Q: The target is a globin family profile domain-containing protein from Fistulifera solaris, possibly just one domain of it: MSLPLPAKSLYDRLGGVEAVRAVVDEFYKRLVVDQKLAIFFADANVGKLKIHQLQFLKVAFTEIPKDMDIVGIMIAKHEALFRDKGLNADHFDIVASHLVGACKHLGVSDEMVQEAAAIVVPLRVAFEQGAALHGGNSKEGA

The starting design is an 88-residue minibinder: QLYLSEESKEKIKKEAKKVIKKVKKEKDLKKIDKKVDKFFDFVKEIIEEEKDEDDEEEEDELIFNVMGQINSPDAKYLLILRIFLINQ

In silico complex, binder last:
């Protein structure tokens, strides 16, 4: 009879900032030792990246504005990585697998892991389209 | 953790309202990036006016925490744009 309260976001159901920070810490531990991703972290400040990733996951696990062209922004922002360092959807898959692994390591339920994975799936298309649009000859010689 | 004065929050809200109009009209993502960068340079200046000299928090962490205090859809949109524009 009464109006239902808005459903809790995935961010809140995971445990808010403390849980997501723990996920980010584990996630970056996995990313920085992955040799397939090393070229993308060569000059990176990992502490800064972790801060940015925490805020990204807070937004992604709460709600991304529907009128924001996230795919287009991701393609344009990563243009140099697509062009000069060969960023592509295979790298997205590696990164996504590390996010899933980090969540599972911290005891996140299979259901919430699937919700998190489903939220990041649209970003794969940015890596596909970005590589197709900006990818250099490094991809064609494969 | 830095907490902004209400005056500083209102300055950021007013600037966000101005900048968001320019950002949403713009189609060139490099120009959008520059407008977002300029907005956050303004935010950084406000943070510098309000923080202690011995604040050990990393600048981008301060920015993200401070923007969470801003109760403005425009400011939130610009923060999310920044998050995506700098997420490498």
């Amino acid at each position: 009879m009464s109006l239902p309260l808005p459903a809790k976001s995935l961010y809140d159901r995971l445990g808010g900032v403390e849980a997501v920070r723990a996920v980010v810490d584990e996630f970056y531990k996995r990313l920085v030792v992955d040799q397939k991703l090393a070229i993308f972290f060569a000059d990176a400040n990992v502490g800064k990246l972790k801060i940015h990733q925490l805020q990204f996951l807070k937004v992604a696990f709460t709600e991304i504005p529907k009128d924001m062209d996230i795919v287009g922004i991701m393609i344009a922002k990563h243009e140099a990585l697509f062009r000069d360092k060969g960023l592509n959807a295979d790298h997205f898959d590696i990164v996504a697998s590390h996010l899933v692994g980090a969540c599972k390591h911290l005891g996140v339920s299979d259901e919430m892991v699937q919700e998190a994975a489903a939220i990041v799936v649209p970003l794969r298309v940015a890596f596909e389209q970005g590589a197709a649009l900006h990818g250099g000859n490094s991809k064609e010689g494969a | 953790q830095l907490y902004l004065s209400e005056e500083s929050k209102e300055k950021i809200k007013k600037e966000a309202k101005k900048v968001i109009k320019k950002v949403k009209k713009e189609k060139d993502l490099k120009k959008i990036d520059k407008k977002v960068d300029k907005f956050f340079d303004f935010v950084k200046e406000i943070i510098e006016e309000e923080k202690d000299e011995d604040d050990e928090e990393e600048e981008d962490e301060l920015i993200f925490n401070v923007m969470g205090q801003i109760n403005s859809p425009d400011a939130k949109y610009l923060l999310i744009l920044r998050i995506f524009l700098i997420n490498q």

Where do they meet?

A: The binder's third and fourth helices cover a mostly helical patch of the target, where hydrophobic Phe56, Val59, Pro65, Met68, Ile70 and Ile73 are bordered by Lys48, His52, Asp67 and Lys77. All structures and outcomes here are computed predictions, not experimental measurements. Each mutant is built on and compared with the best design so far, the reference.

Q: What does E61S/Y77H do? Binder Glu61 in helix 3 grazes target Ile51, and Tyr77 in helix 4 rests on target Pro65 and Met68.

A: The mutant ranks lower and has no reliable pose. Histidine may cover that nonpolar patch less well, though either mutation could be responsible.

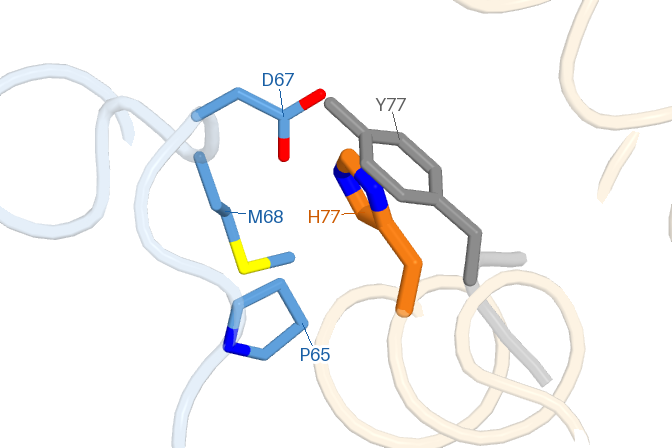
Y77H is shown beside target Pro65, Asp67 and Met68, with the old side chain gray, the new one orange and target residues blue. Dashes in these pictures mark polar contacts in a single prediction; only those that persist from model to model count as bonds in the text.

Q: And L81I/L85I in helix 4? Leu81 touches target Met68 and Ile73, while Leu85 touches target Ile73 and Lys77, with a backbone hydrogen bond to the latter.

A: It ranks about the same, so the reference stays. Ile81 now makes a backbone hydrogen bond to target Lys77, and Ile85 only brushes target His52 and His78. Branching nearer the backbone seems to rearrange the packing without improving it.

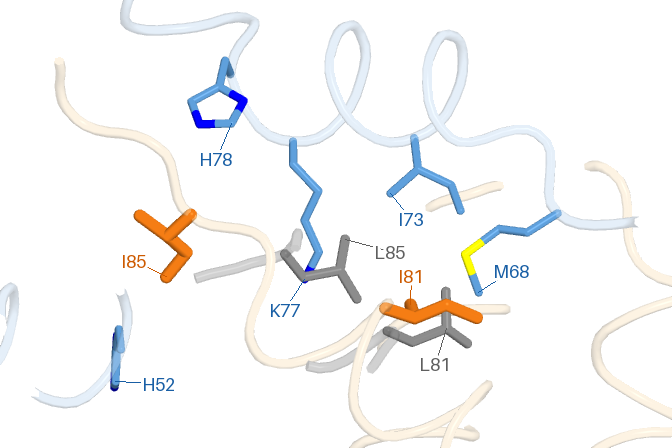
L81I/L85I is shown with target His52, Met68, Ile73, Lys77 and His78.

Q: What about N65A/I86R? Asn65 in helix 3 has no lasting target contact, and Ile86, in the binder's tail, leans on target His52.

A: The ranking hardly moves, and neither mutation is kept. The pose is too uncertain to show what the arginine does.

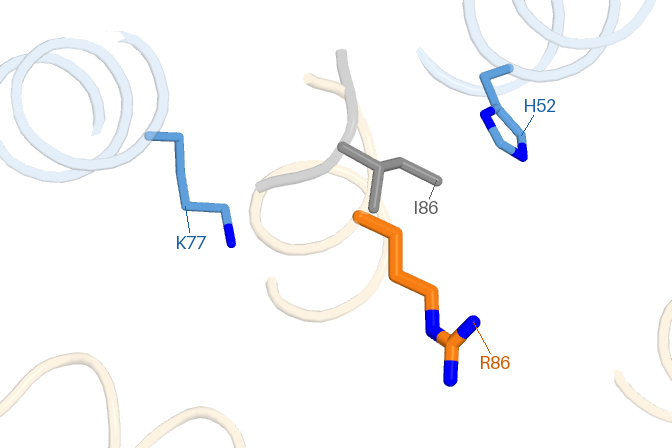
I86R appears near target His52 and Lys77.

Q: E58P/Y77A replaces a loop glutamate that skims target Lys48 and Ile51, and the tyrosine over target Pro65 and Met68. How does it fare?

A: It ranks below the reference, with no dependable placement. Losing the ring plausibly costs packing, but proline could also strain the loop.

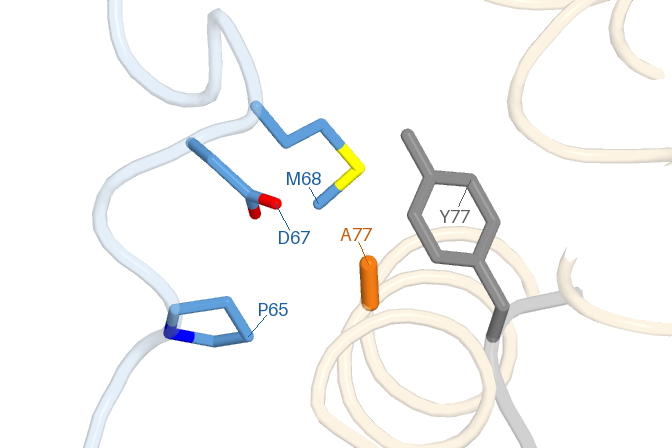
Y77A is drawn with target Pro65, Asp67 and Met68.

Q: And E58D/Y77E, replacing the same two residues with their same contacts?

A: This also ranks lower, and its pose is unresolved. A carboxylate would probably suit neither the nonpolar patch nor nearby target Asp67. All three mutants lacking Tyr77 fall back, which suggests the tyrosine matters, although none changes it alone.

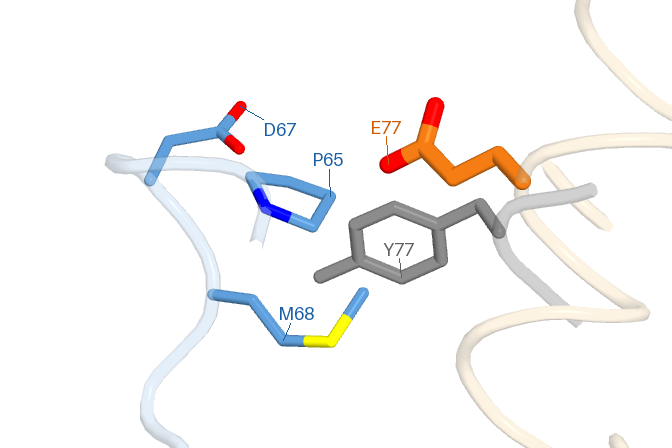
Y77E is drawn with target Pro65, Asp67 and Met68.

Q: What happens with P73K? This proline in helix 4 makes no consistent target contact.

A: The mutant ranks higher and becomes the reference. Lys73 has no steady partner either. Binder Phe84 trades target Ile64 and Met68 for Ile73 and Met74, and binder Asp33 loses its salt bridge to target Lys77. These contacts don't clearly explain the gain. Proline lacks a backbone amide hydrogen, so replacing it may let the helix settle differently.

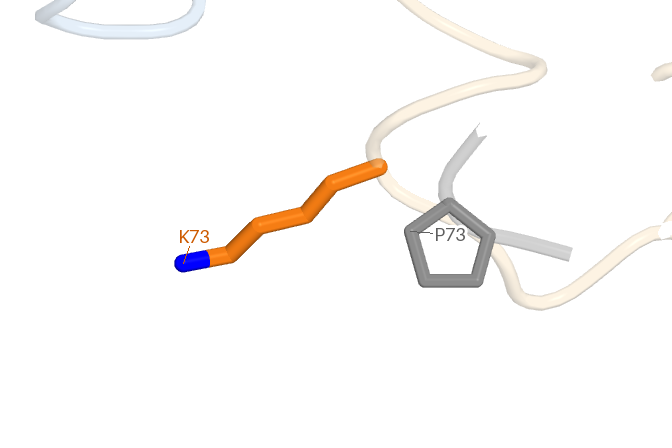
P73K is shown with no target residue close enough to draw.

Q: How about G68R/K76W? Gly68 in helix 3 scarcely reaches target Lys58, and Lys76 in helix 4 has no regular target partner.

A: It ranks higher, and both mutations carry forward. Arg68 lies against target Tyr11 and forms a salt bridge with Asp12, while Trp76 covers target Val59, Thr62 and Pro65. The pose shifts: binder Glu61 pairs with target Lys58 and binder Phe64 reaches target Tyr11, while salt bridges to target Asp67 and Lys48 disappear. Both new side chains appear to widen the interface, and their contributions can't be separated.

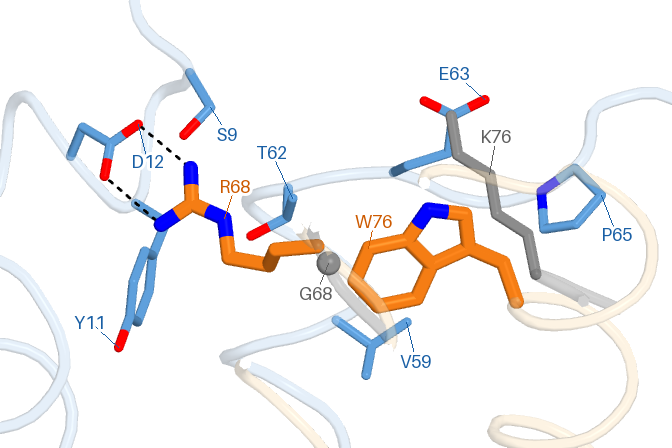
G68R/K76W is shown with target Tyr11, Asp12, Val59, Thr62 and Pro65, the old binder laid onto the new pose.

Q: And D60F/Q88M? Asp60 in helix 3 now sits against target Gln55, and Gln88 in the tail grazes target Lys77.

A: The pair ranks higher, giving a new reference. Phe60 contacts target Gln55 and Lys58, and Met88 lies along target Lys77. Binder Lys24 regains its salt bridge to target Asp67, and binder Trp76 adds a hydrogen bond to the backbone of target Glu63, though some other contacts go. Either mutation may help by covering a lysine's hydrocarbon stem.

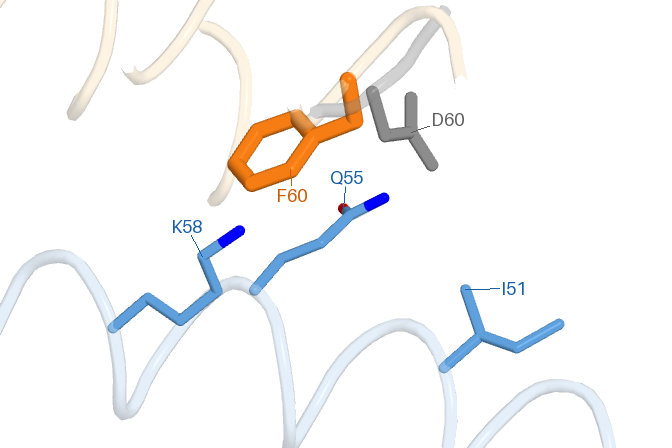
D60F appears with target Ile51, Gln55 and Lys58.

Q: What does K14E do, at a helix 1 position without stable target contact?

A: The ranking is essentially unchanged, and Lys14 stays. Glutamate finds no partner either, which probably explains why reversing the charge matters little.

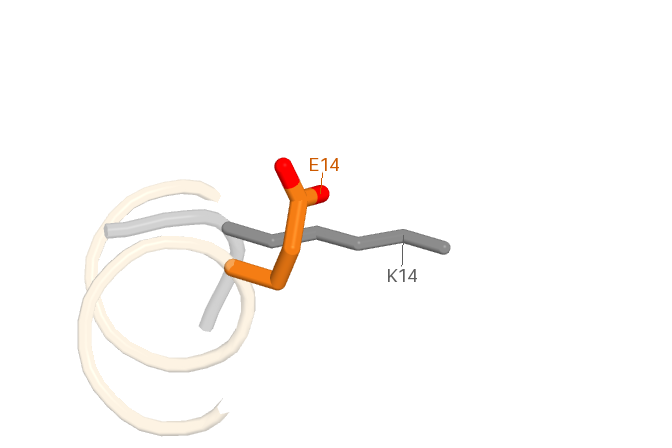
K14E is shown without target residues, none being near enough.

Q: In F64M/I80L, Phe64 in helix 3 starts against target Tyr11, Lys58 and Val59, and Ile80 in helix 4 against target Val59, Pro65 and Met68. What is the result?

A: It ranks far lower. Met64 retains only target Val59, and Leu80 meets target Met68 and Ile70. The salt bridge to target Asp67 and hydrogen bond to target Glu63 vanish too. Both replacements are hydrophobic, so shape seems to count here as well as oiliness.

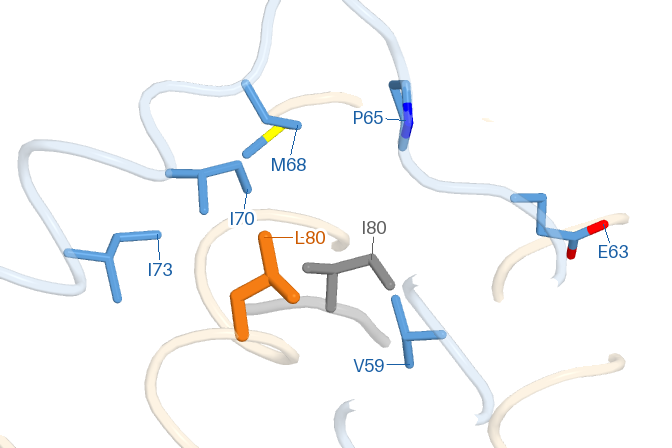
I80L is shown among target Val59, Pro65, Met68 and Ile70.

Q: And K24A/I86K? Lys24 in helix 1 pairs with target Asp67, and Ile86 rests on target His52.

A: That mutant ranks lower. Neither new residue keeps a steady target contact. The lost salt bridge could be the cause, as could lost packing or added positive charge near the target's lysines.

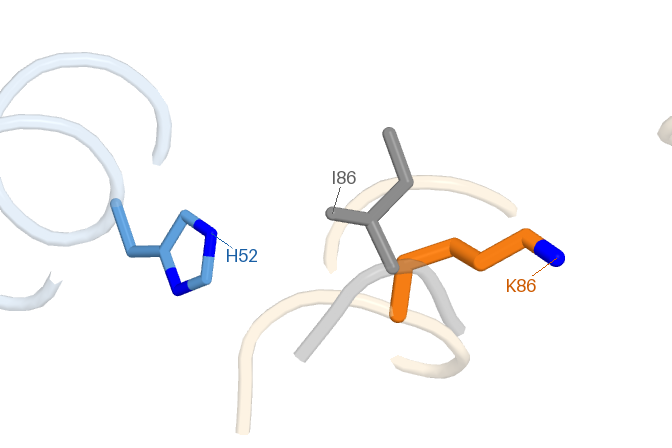
I86K is drawn beside target His52.

Q: What about I86P/M88Q, changing the tail residues that touch target His52 and Lys77?

A: It comes out roughly level and isn't adopted. Both contacts fade, suggesting that these two side chains contribute only modestly.

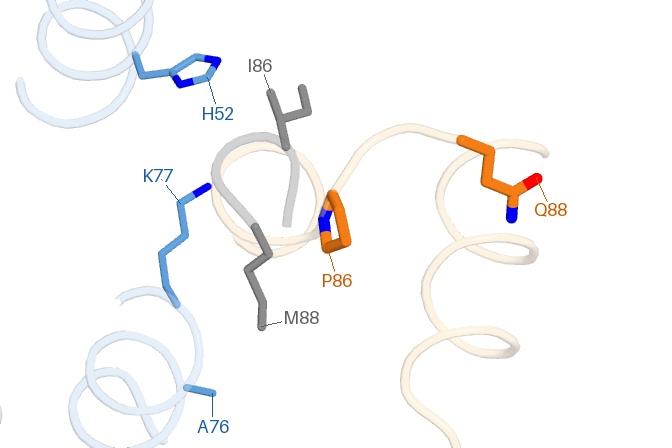
I86P/M88Q appears with target His52, Ala76 and Lys77.

Q: F64N/M88R changes the ring on target Tyr11, Lys58 and Val59, and the methionine on target Lys77. Where does it rank?

A: Far lower, and no trustworthy pose emerges. Small, polar asparagine probably cannot replace the ring's packing, and arginine may repel target Lys77. Both mutants that remove Phe64 drop sharply, though each carries another mutation.

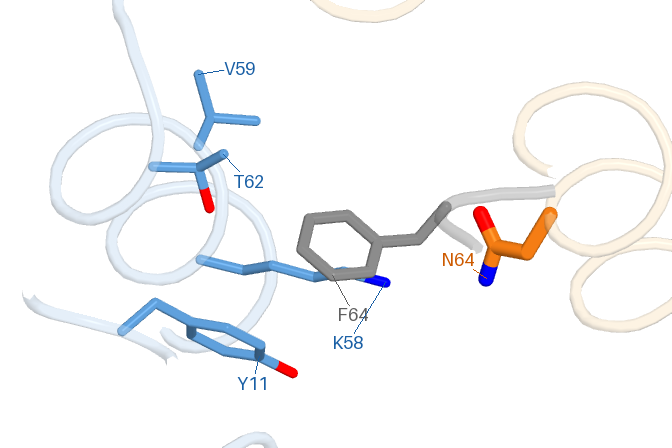
F64N is shown with target Tyr11, Lys58, Val59 and Thr62.

Q: And E61D/N87T? Glu61 forms a salt bridge with target Lys58, while Asn87 in the tail touches and hydrogen-bonds to target His52.

A: There is little difference, so the reference holds. Asp61 preserves the bridge, Thr87 has no steady contact, and binder Met88 leaves target Lys77. A shorter acid apparently suffices at position 61.

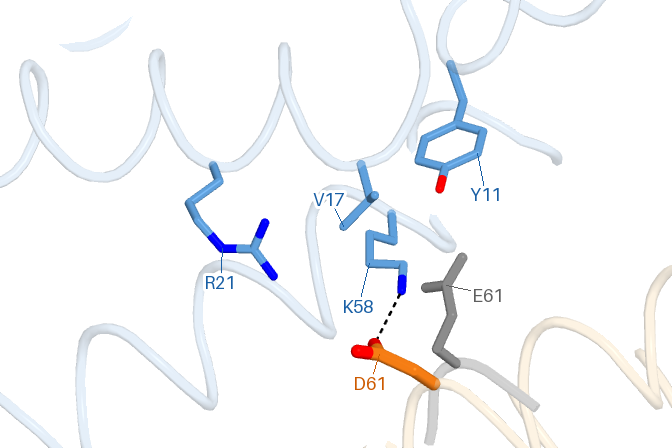
E61D is drawn with target Tyr11, Val17, Arg21 and Lys58.

Q: How does W76K/M88F do? Trp76 covers target Val59, Thr62 and Pro65 and bonds to the Glu63 backbone, while Met88 touches target Lys77.

A: It ranks much lower, leaving the pose uncertain. Lysine lacks tryptophan's broad, flat surface, which is a likely reason, although Phe88 may share the blame.

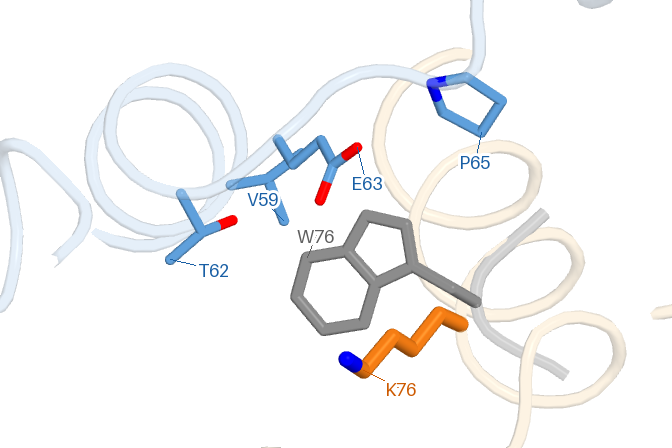
W76K appears with target Val59, Thr62, Glu63 and Pro65.

Q: What of F60E/N87D? Phe60 lies against target Gln55 and Lys58, and Asn87 hydrogen-bonds to target His52.

A: This mutant ranks higher, and both mutations are kept. Glu60 only brushes target Gln55, while Asp87 keeps the bond to target His52 and adds a salt bridge to target Lys48. Negative charge plausibly suits this lysine-rich edge, though neither mutation is isolated. An aromatic ring at 60 appears dispensable.

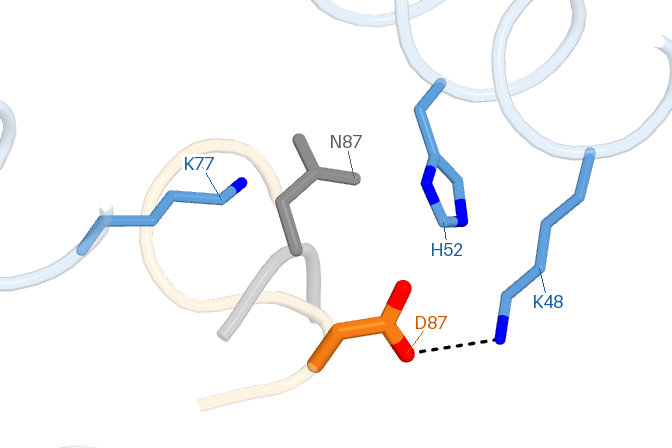
N87D is shown with target Lys48, His52 and Lys77.

Q: Which design is best overall?

A: The one carrying D60E/G68R/P73K/K76W/N87D/Q88M: QLYLSEESKEKIKKEAKKVIKKVKKEKDLKKIDKKVDKFFDFVKEIIEEEKDEDDEEEEEELIFNVMRQINSKDAWYLLILRIFLIDM

It ranks far higher than the start, and its interface is predicted with confidence.

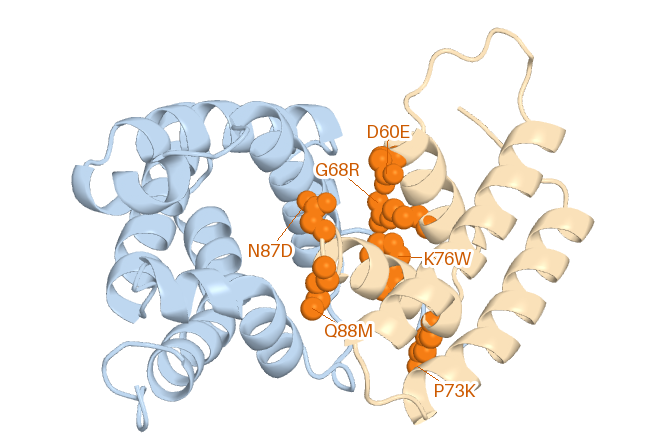
The whole final complex shows the target in pale blue, the binder in pale orange and side chains that differ from the start as orange spheres.

Q: What does this target want from a binder?

A: The predictions favor a closely fitted hydrophobic center. Binder Phe64, Trp76 and Tyr77 spread aromatic rings across target Tyr11, Val59, Pro65 and Met68. Binder Ile80, Ile83 and Phe84 extend that packing toward target Phe56, Ile70 and Ile73.

Around the rim they favor complementary charges, with binder Lys24, Glu61, Arg68 and Asp87 meeting target Asp67, Lys58, Asp12 and Lys48, respectively. They also prefer lysine to proline at binder position 73, and leave some freedom at 60, 86 and 88.

They argue against smaller or charged replacements for the three rings at 64, 76 and 77, and against assuming that hydrophobic side chains are interchangeable in the center. Most mutations come in pairs, so these preferences for individual positions are largely inferred.